How does an antibody grip a surface where greasy side chains lie among charges and exposed backbone? Covering the nonpolar groups is generally favorable, but each polar group that loses its water needs a new partner. That is the problem posed by this target, a bacterial ribbon-helix-helix domain protein, the antitoxin component of a toxin-antitoxin system.

Target sequence: MKIRIEADVLSGTAAEIMDQLRGRAFDPTEFPDTESYIWFLQNNVIRTTGLEFPLPEGDVEQQARFIFDRLSKIGALTILEG

Starting antibody Fv: VH: EVQLVESGGGLVQPGGSLRLSCAASGFTVSDYHMHWVRQAPGKGLEWVGALQSEDTSLYNSNLKSRFTISRDTSKNTVYLQMNSLRAEDTAVYYCARFPVLSFLRSKDYWGQGTLVTVSS VL: DIQMTQSPSSLSASVGDRVTITCRASESISYYLSWYQQKPGKAPKLLIYNTNKLQSGVPSRFSGSGSGTDFTLTISSLQPEDFATYYCKQDYGLPLTFGQGTKVEIK

Computed backbone of the complex, before any changes:
């Protein structure tokens, strides 16, 4: 999977890309694992857009992939390779 | 390249109505959250409202009953319908595309603005 | 709604001066704050996002700091092209709100 956010291109599995985003957080120590960052991201989307943004059941890879697909459809990032 | 071009501004009498247009190119308006921001002459910036994805909209509470944001996807255009206009609505009106998740993305896009003058 | 209050409303400065502008939120916005520059007749230009991240193409003399409710924009050495009005905007939640602006004028 490859995504673009501004000039930055991130590659890997969806879980790996989500973990790279977690490492770029303003305070990376706030998120002890990828799952905690996924919940932060969901809550942020709801608060800033008012959209319903339910996460699917599944592991971190499945949830991360779902989030990237949804974020691409609302213009938050661009998926270059699935 | 992303571009936003506002039009439809002009002189209107108090109590009148006006519809502003924001023609977009370089992206599909229905895929993004589109905003209107206004600036009265010599004053600061004021958020007017936004059309969220699909049909959800949010407005500055002071304007909610008089202003409506809509879009026409076939024309890739966003509209601001302004009713019951008052002198204090005199401003330059900007169309903007702001990032959905500003902490992941920074880039925003603004039009050049269109002037609305509400005067007798 | 989250109110944003800028200080000062205006200031006079000379080329080369260090300029500091503050922005206060009525409740915590964490780090979700942007700074804009606006020149007469132009749309606002994004300078800084997420409190302290420089937008591409913005000179390094611009910097931002703060968290929670108190935020600062600093211009380390004012240049002739920096005479403008500056606005903060919170990106924490809807409705989006701006500070009232700070006009930076030539002394």
């Amino acid at each position: 999977m490859k995504i673009r956010i501004e000039a930055d291109v991130l590659s890997g599995t969806a879980a790996e890309i989500m973990d790279q985003l977690r490492g770029r957080a303003f305070d990376p120590t706030e998120f002890p694992d990828t799952e905690s960052y996924i919940w932060f991201l969901q809550n942020n989307v709801i608060r800033t857009t008012g959209l319903e943004f339910p996460l699917p059941e599944g592991d971190v890879e499945q949830q991360a992939r779902f989030i990237f697909d949804r974020l691409s459809k609302i213009g938050a990032l661009t998926i270059l390779e699935g | 390249e992303v571009q936003l071009v506002e039009s439809g501004g002009g002189l209107v009498q108090p109590g009148g109505s006006l519809r502003l247009s924001c023609a977009a190119s370089g992206f599909t308006v229905s895929d993004y959250h589109m905003h209107w921001v206004r600036q009265a002459p010599g004053k600061g910036l004021e958020w007017v409202g936004a059309l969220q994805s699909e049909d959800t909209s949010l407005y500055n509470s002071n304007l909610k009953s008089r202003f409506t944001i809509s879009r026409d996807t076939s024309k890739n255009t966003v509209y601001l319908q302004m009713n019951s206009l008052r002198a204090e609505d005199t401003a330059v009106y900007y169309c903007a595309r702001f990032p959905v998740l500003s902490f992941l993305r920074s880039k925003d896009y603004w039009g050049q603005g269109t002037l609305v003058t509400v005067s007798s | 709604d989250i109110q944003m209050t800028q200080s000062p409303s205006s200031l006079s400065a000379s080329v080369g001066d260090r300029v500091t502008i503050t922005c206060r939120a009525s409740e915590s916005i964490s780090y979700y704050l942007s700074w804009y520059q606006q020149k007469p007749g132009k749309a606002p230009k994004l300078l800084i996002y997420n409190t302290n991240k420089l937008q591409s193409g913005v000179p390094s003399r611009f910097s931002g700091s703060g968290s929670g409710t108190d935020f600062t924009l600093t211009i380390s050495s004012l240049q002739p092209e920096d005479f403008a009005t500056y606005y903060c905007k919170q990106d924490y939640g809807l409705p989006l709100t701006f500070g009232q602006g700070t006009k930076v004028e030539i002394k």

All structures and all gains or losses in binding here are computed, and none has been checked by experiment. Antibody residues carry H: or L: for the heavy or light chain, target residues have no prefix, and numbering is sequential along each chain.

At the start, CDR-H3 lies against the target's helices and reaches Ile5 and Glu6, while the light chain meets Phe26, Asn44 and Arg47 through Thr49. Each step modifies the parent, the best design so far.

What happens on changing L:tyrosine 31 to isoleucine and L:asparagine 52 to histidine?

Prediction: The variant is predicted to bind worse, and the parent stays. In CDR-L1, isoleucine rests on Phe26 as tyrosine does, and position 52 in CDR-L2 still only grazes that ring. Elsewhere, H:Leu101 and L:Tyr32 lose their contacts with Asn44, but no clear cause emerges.

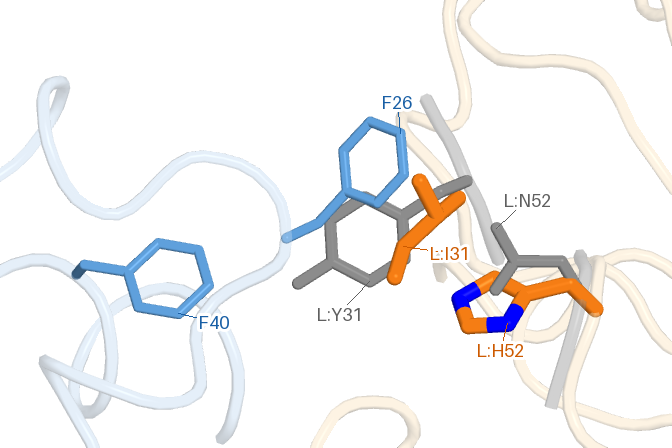
L:tyrosine 31 to isoleucine and L:asparagine 52 to histidine near Phe26 and Phe40, with old side chains gray, new ones orange and target residues blue. Only one of the repeated predictions is pictured each time, with dashes for its possible hydrogen bonds; only those that persist from model to model count as bonds in the text.

What about L:threonine 51 to serine with L:leucine 94 to methionine?

Prediction: Predicted affinity decreases, so neither is kept. In the parent, L:Leu94 of CDR-L3 covers Thr48 and Thr49, while L:Thr51 hardly reaches Phe26. The variant cannot be placed reliably on the target, so its contacts offer no explanation.

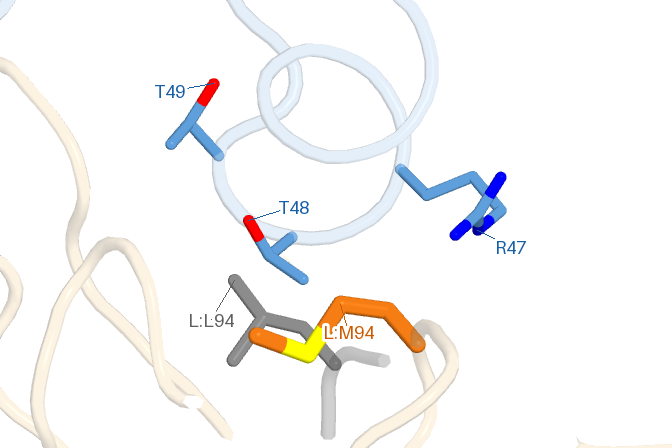
L:leucine 94 to methionine, with Arg47, Thr48 and Thr49.

How does the design respond to H:phenylalanine 103 to threonine and L:tyrosine 31 to leucine?

Prediction: It is inferior by the score and is dropped. The phenylalanine in CDR-H3 lies across Phe40, Leu41 and Asn44 on one helix, whereas threonine finds no lasting contact. Since L:Leu31 still meets Phe26, uncovering the helix is the likelier cost, though the substitutions are not separated.

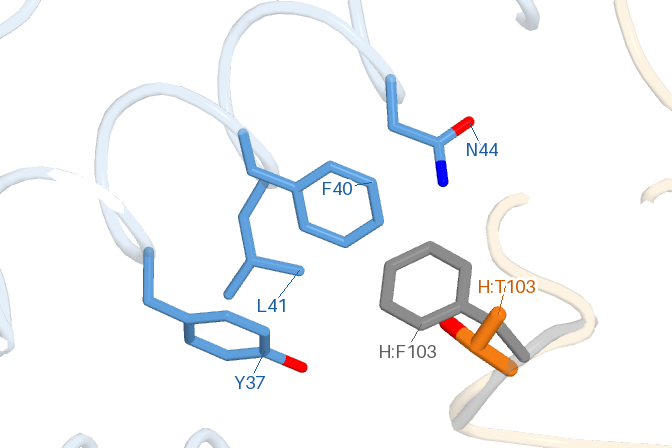
H:phenylalanine 103 to threonine, beside Tyr37, Phe40, Leu41 and Asn44.

What follows from H:histidine 33 to serine and H:arginine 105 to threonine?

Prediction: Predicted affinity increases, and this becomes the parent. Serine in CDR-H1 gives up histidine's contact with Thr49, which H:Val100 now reaches. Threonine stays against Glu6 but loses arginine's salt bridge to it and the contact with Ala76. These changes are mostly losses and do not readily explain the gain.

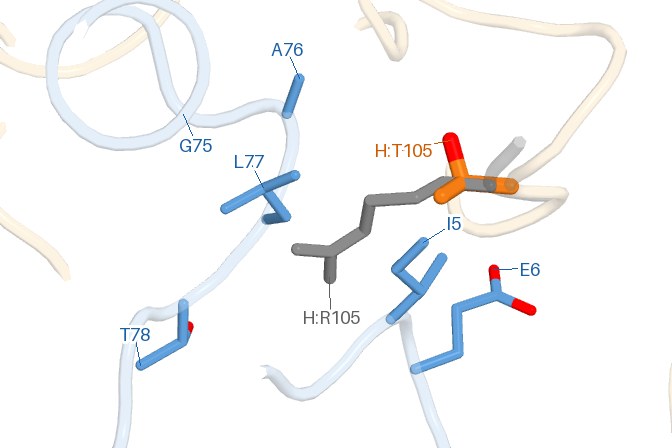
H:arginine 105 to threonine, near Ile5, Glu6, Gly75 and Ala76.

What if CDR-L3 takes L:aspartate 91 to asparagine, L:tyrosine 92 to proline and L:leucine 94 to tyrosine?

Prediction: This design is predicted to bind far worse and is discarded. In the parent, L:Tyr92 leans on Arg47 and hydrogen-bonds to it through its own backbone, L:Leu94 covers Thr48 and Thr49, and L:Asp91 skims Thr48. Proline restricts the backbone and lacks an amide hydrogen, so it may distort the loop, but there is no dependable model of the complex to confirm that.

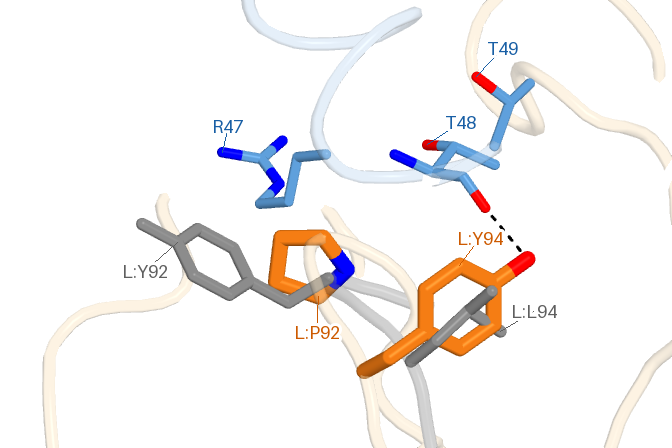
L:leucine 94 to tyrosine and L:tyrosine 92 to proline, with Arg47, Thr48 and Thr49.

How do H:glutamate 54 to arginine and H:threonine 105 to valine fare?

Prediction: The pair is inferior by the score, and the parent stands. H:Glu54 in CDR-H2 forms a salt bridge with Arg70, while arginine there carries the same charge as that partner and settles on nothing. Valine keeps the contact with Glu6, so the charge reversal is the more plausible cause.

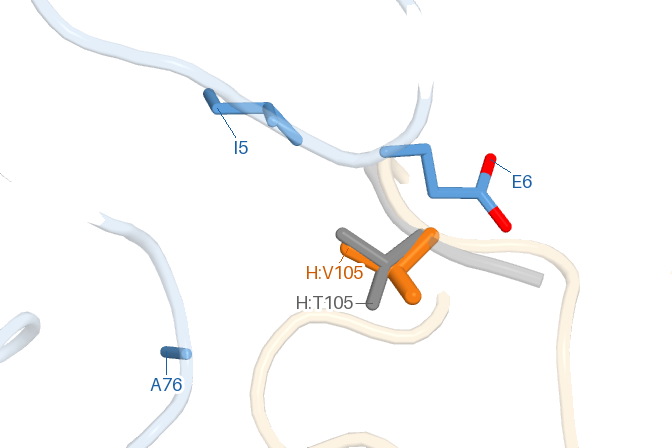
H:threonine 105 to valine, beside Ile5, Glu6 and Ala76.

What does L:tyrosine 31 to arginine do alone?

Prediction: Predicted affinity is essentially unchanged, so tyrosine stays. Arginine also lies against Phe26, suggesting that this contact does not require an aromatic ring. The hydrogen bond from L:Tyr32 to Asn44 disappears and L:Leu94 gains a backbone bond to Arg47, with no evident net effect.

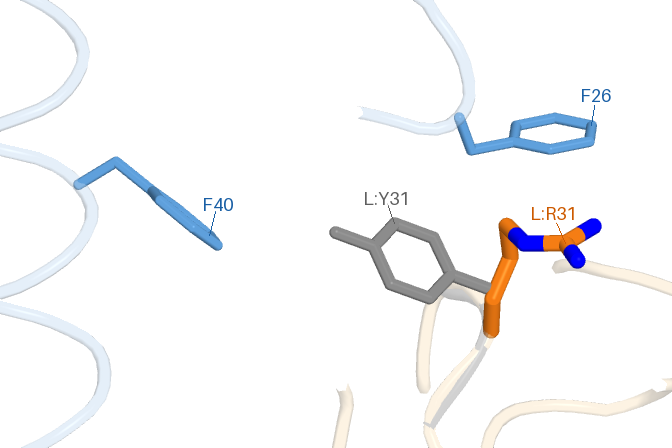
L:tyrosine 31 to arginine, near Phe26 and Phe40.

What comes of H:aspartate 31 to serine, H:serine 53 to tyrosine and L:asparagine 50 to serine?

Prediction: The combination is predicted to bind worse and is set aside. H:Ser31 lacks aspartate's backbone hydrogen bond with Gly75, H:Tyr53 adds Leu51 to the existing Ile74 contact, and L:Ser50 remains at the fringe of Phe26. Meanwhile H:Leu101 trades Ala76 for Val45 and H:Leu104 leaves Leu21. The bulky tyrosine might shift the fit, but its effect is not isolated.

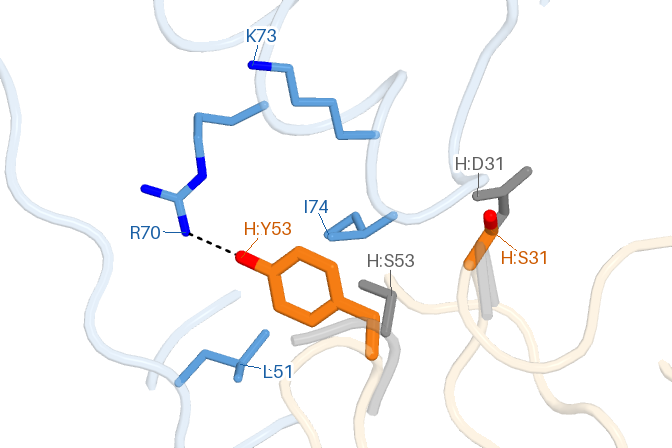
H:serine 53 to tyrosine and H:aspartate 31 to serine, with Leu51, Arg70, Lys73 and Ile74.

And L:tyrosine 32 to glutamate?

Prediction: The variant is predicted to bind better and becomes the parent. This CDR-L1 tyrosine touches Phe40 and hydrogen-bonds to Asn44. Glutamate gives up Phe40, keeps a bond to Asn44 and adds a salt bridge with Arg47, whose backbone also bonds to L:Leu94. A carboxylate seems well suited to two hydrogen-bond donors one helical turn apart, one of them positively charged.

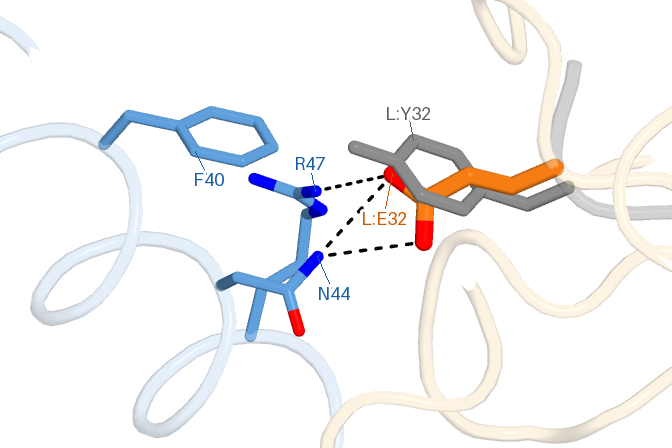
L:tyrosine 32 to glutamate, beside Phe40, Asn44 and Arg47.

What is the effect of H:aspartate 31 to leucine?

Prediction: The two designs are about level by the score, and aspartate is retained. Leucine only brushes Lys73, Ile74 and Gly75, and the backbone hydrogen bond with Gly75 is gone. That bond therefore appears to matter little, and it is a weak explanation for the earlier decline involving H:Ser31.

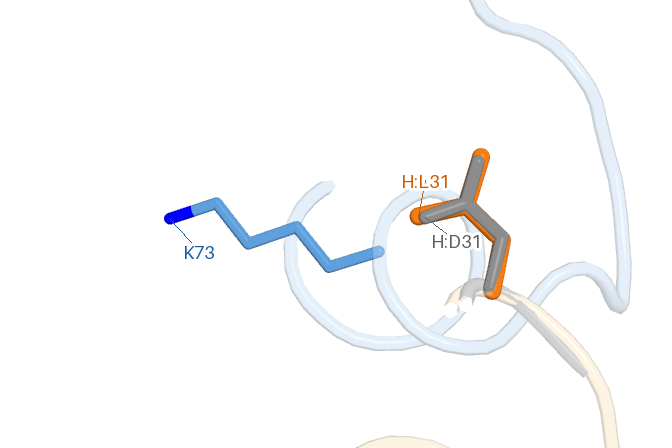
H:aspartate 31 to leucine, near Lys73.

What results from H:serine 53 to proline, H:threonine 56 to isoleucine and H:phenylalanine 103 to leucine?

Prediction: Predicted affinity decreases, and none is carried forward. Proline preserves the Ile74 contact and isoleucine gains one with Leu51, but H:Leu103 reaches only Phe40 and Asn44, missing Leu41. As with threonine, a smaller side chain may cover this helix too poorly, although the CDR-H2 substitutions could contribute.

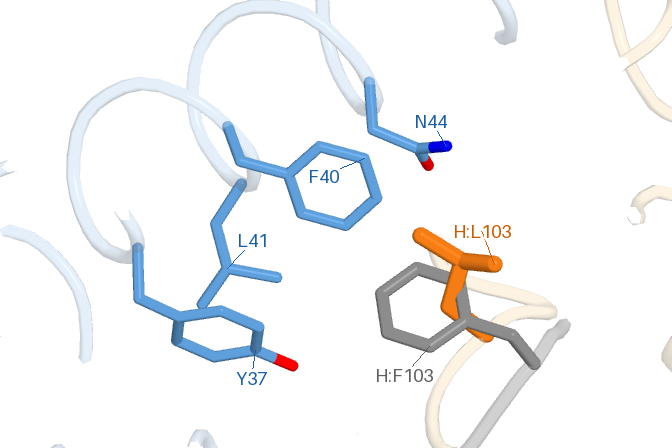
H:phenylalanine 103 to leucine, with Tyr37, Phe40, Leu41 and Asn44.

How about H:lysine 107 to aspartate with L:leucine 94 to glutamate?

Prediction: The result is far inferior by the score and is rejected. H:Asp107 keeps the backbone bond to Glu6 but sets a negative charge beside it. L:Glu94 keeps its backbone bond with Arg47 but no longer covers Thr48 and Thr49. Charge repulsion and lost nonpolar contact probably both count, even with those backbone bonds intact.

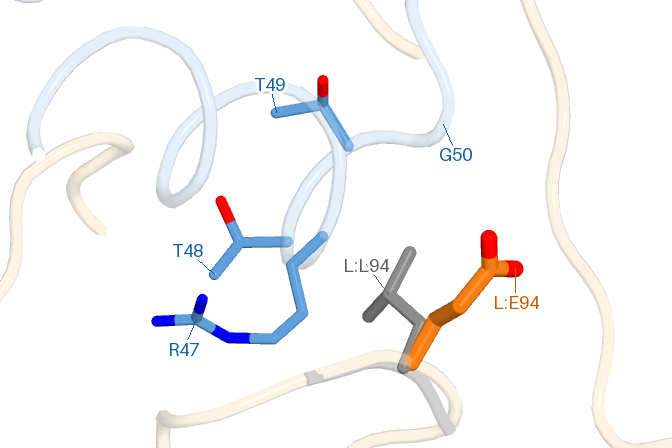
L:leucine 94 to glutamate, beside Arg47, Thr48, Thr49 and Gly50.

What happens with H:glutamine 52 to asparagine, H:phenylalanine 103 to tryptophan and H:threonine 105 to arginine?

Prediction: This design is superior by the score, and all three enter the parent. Tryptophan covers Phe40, Leu41 and Asn44 and adds a hydrogen bond to Tyr37, which phenylalanine cannot donate. The restored arginine extends beyond Glu6 to Ile5 and Ala76 and bonds to the backbone of Gly75 and Ala76. The shorter asparagine keeps the Thr49 backbone bond and the Leu51 contact, while nearby H:Glu54 gains a bond to the Glu52 backbone. Any of these could contribute.

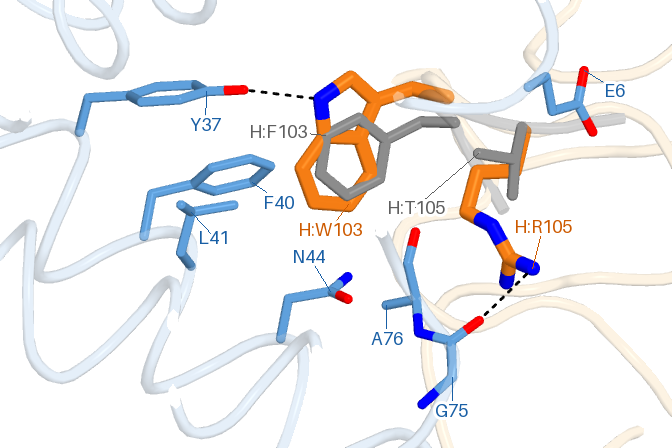
H:phenylalanine 103 to tryptophan and H:threonine 105 to arginine, with Glu6, Tyr37, Phe40, Gly75 and Ala76.

Where do H:glutamate 54 to tryptophan and H:arginine 105 to lysine lead?

Prediction: Predicted affinity decreases sharply, leaving the parent in place. H:Trp54 lies against Leu51, Arg70 and Ile74 but forfeits the Arg70 salt bridge and the Glu52 bond. Lysine keeps the Gly75 bond while losing the Ala76 bond and Ile5, and H:Trp103 lets go of Tyr37. Added nonpolar contact apparently cannot replace these polar pairings.

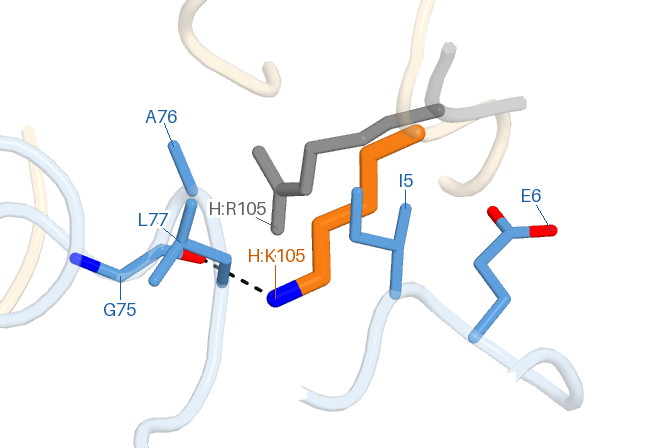
H:arginine 105 to lysine, near Ile5, Glu6, Gly75 and Ala76.

What of H:glutamate 54 to tyrosine and H:serine 106 to threonine?

Prediction: The variant is predicted to bind much worse and is not kept. Tyrosine spreads over Leu51, Phe53, Lys73 and Ile74, again without glutamate's links to Arg70 and Glu52. Threonine loses serine's hydrogen bonds to Glu6, and H:Lys107 loses its own. Two polar sites are disturbed together, and either may account for the drop.

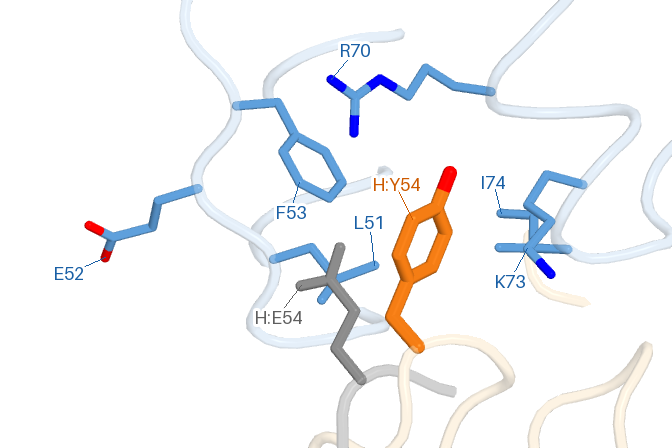
H:glutamate 54 to tyrosine, among Leu51, Glu52, Phe53, Arg70, Lys73 and Ile74.

How does the parent take H:aspartate 31 to asparagine and L:tyrosine 31 to aspartate?

Prediction: Predicted affinity holds about steady, and the parent is retained. H:Asn31 stays at the margin of Lys73 through Gly75. L:Asp31 keeps Phe26 but loses Asp27, while L:Thr51 and L:Asn52 slip off Phe26. This rim of the interface seems tolerant.

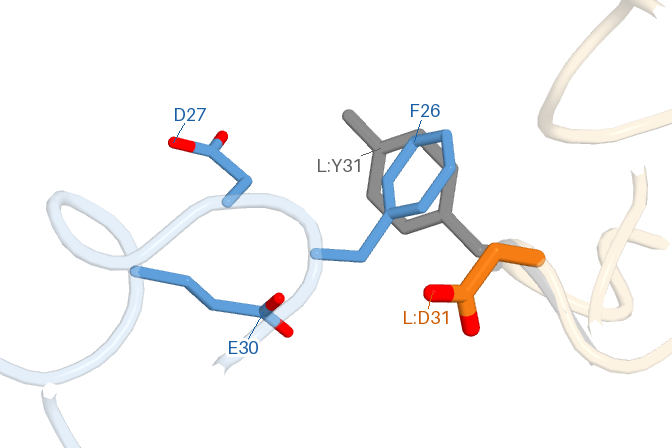
L:tyrosine 31 to aspartate, near Phe26, Asp27 and Glu30.

What does H:asparagine 52 to isoleucine do by itself?

Prediction: There is a large decrease in predicted affinity, so asparagine stays. Isoleucine touches Thr49 and Leu51, but its side chain cannot hydrogen-bond to the Thr49 backbone. H:Glu54 also loses Leu51, Glu52 and Arg70. The small amide probably helps hold CDR-H2 where the glutamate can reach its partners.

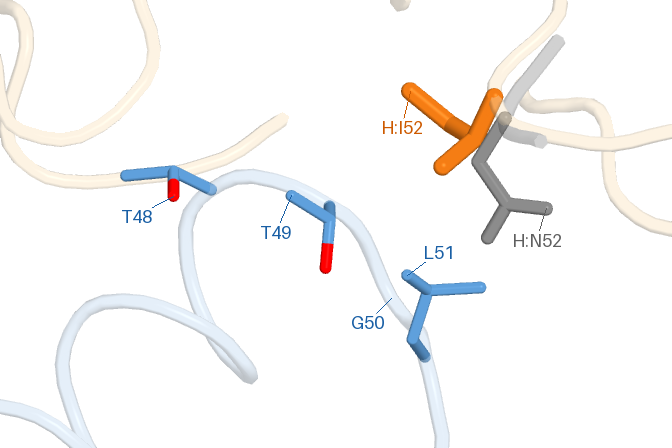
H:asparagine 52 to isoleucine, beside Thr48, Thr49, Gly50 and Leu51.

What if H:asparagine 52 to isoleucine comes with H:leucine 58 to asparagine and L:leucine 94 to lysine?

Prediction: The trio is far inferior to the parent by the score and is dropped. H:Asn58, replacing a leucine with no stable contact, takes over bonding to the Thr49 backbone, yet H:Glu54 still loses Glu52. Lysine surrenders leucine's backbone bond with Arg47 and its cover of Thr48 and Thr49. In this company, supplying the Thr49 bond from another position is evidently not enough.

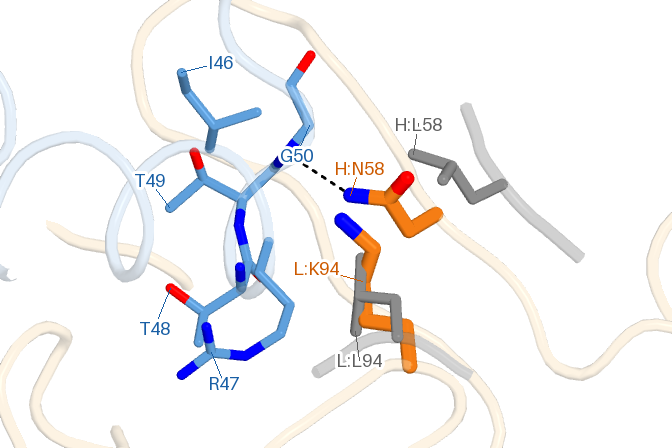
L:leucine 94 to lysine and H:leucine 58 to asparagine, with Arg47, Thr48, Thr49 and Gly50.

The best design overall comes from the step that introduces H:Trp103. It carries H:histidine 33 to serine, H:glutamine 52 to asparagine, H:phenylalanine 103 to tryptophan and L:tyrosine 32 to glutamate, with H:Arg105 back as it began. Its interface is modelled with confidence, and it is predicted to bind far better than the starting antibody.

Final sequence: VH: EVQLVESGGGLVQPGGSLRLSCAASGFTVSDYSMHWVRQAPGKGLEWVGALNSEDTSLYNSNLKSRFTISRDTSKNTVYLQMNSLRAEDTAVYYCARFPVLSWLRSKDYWGQGTLVTVSS VL: DIQMTQSPSSLSASVGDRVTITCRASESISYELSWYQQKPGKAPKLLIYNTNKLQSGVPSRFSGSGSGTDFTLTISSLQPEDFATYYCKQDYGLPLTFGQGTKVEIK

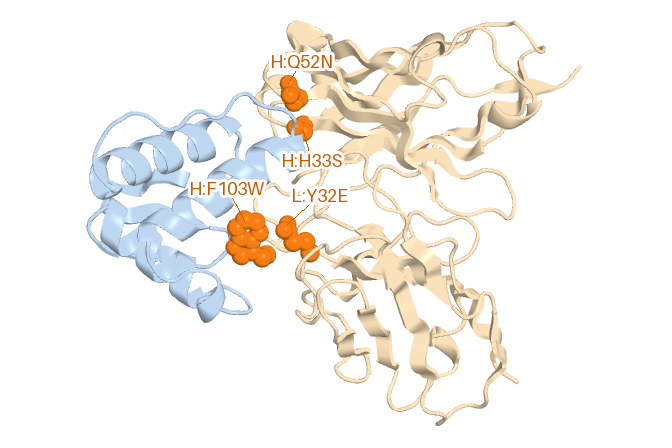
The whole final complex, with the target pale blue, the binder pale orange and side chains that differ from the start as orange spheres.

What, then, does this target want? The predictions favor a large aromatic residue at H:103 over Phe40, Leu41 and Asn44, with tryptophan also able to bond to Tyr37. Around it, H:Leu101 meets Leu71, H:Leu104 meets Ile5 and Leu21, and L:Leu94 covers Thr48 and Thr49. They also favor carboxylates facing the target's arginines, L:Glu32 for Arg47 and H:Glu54 for Arg70, and an amide at H:52 for the Thr49 backbone. H:Ser106 and H:Lys107 hold Glu6, while H:Arg105 bonds to the backbone of Gly75 and Ala76, though threonine also appears there in an improved design. Only the preferences at L:32 and H:52 rest on single substitutions.

Positions H:31 and L:31 look comparatively permissive. The predictions disfavor designs that shrink H:103, put an acid beside Glu6, replace L:Leu94 or put proline at L:92, or trade the polar side chains at H:52 and H:54 for nonpolar bulk.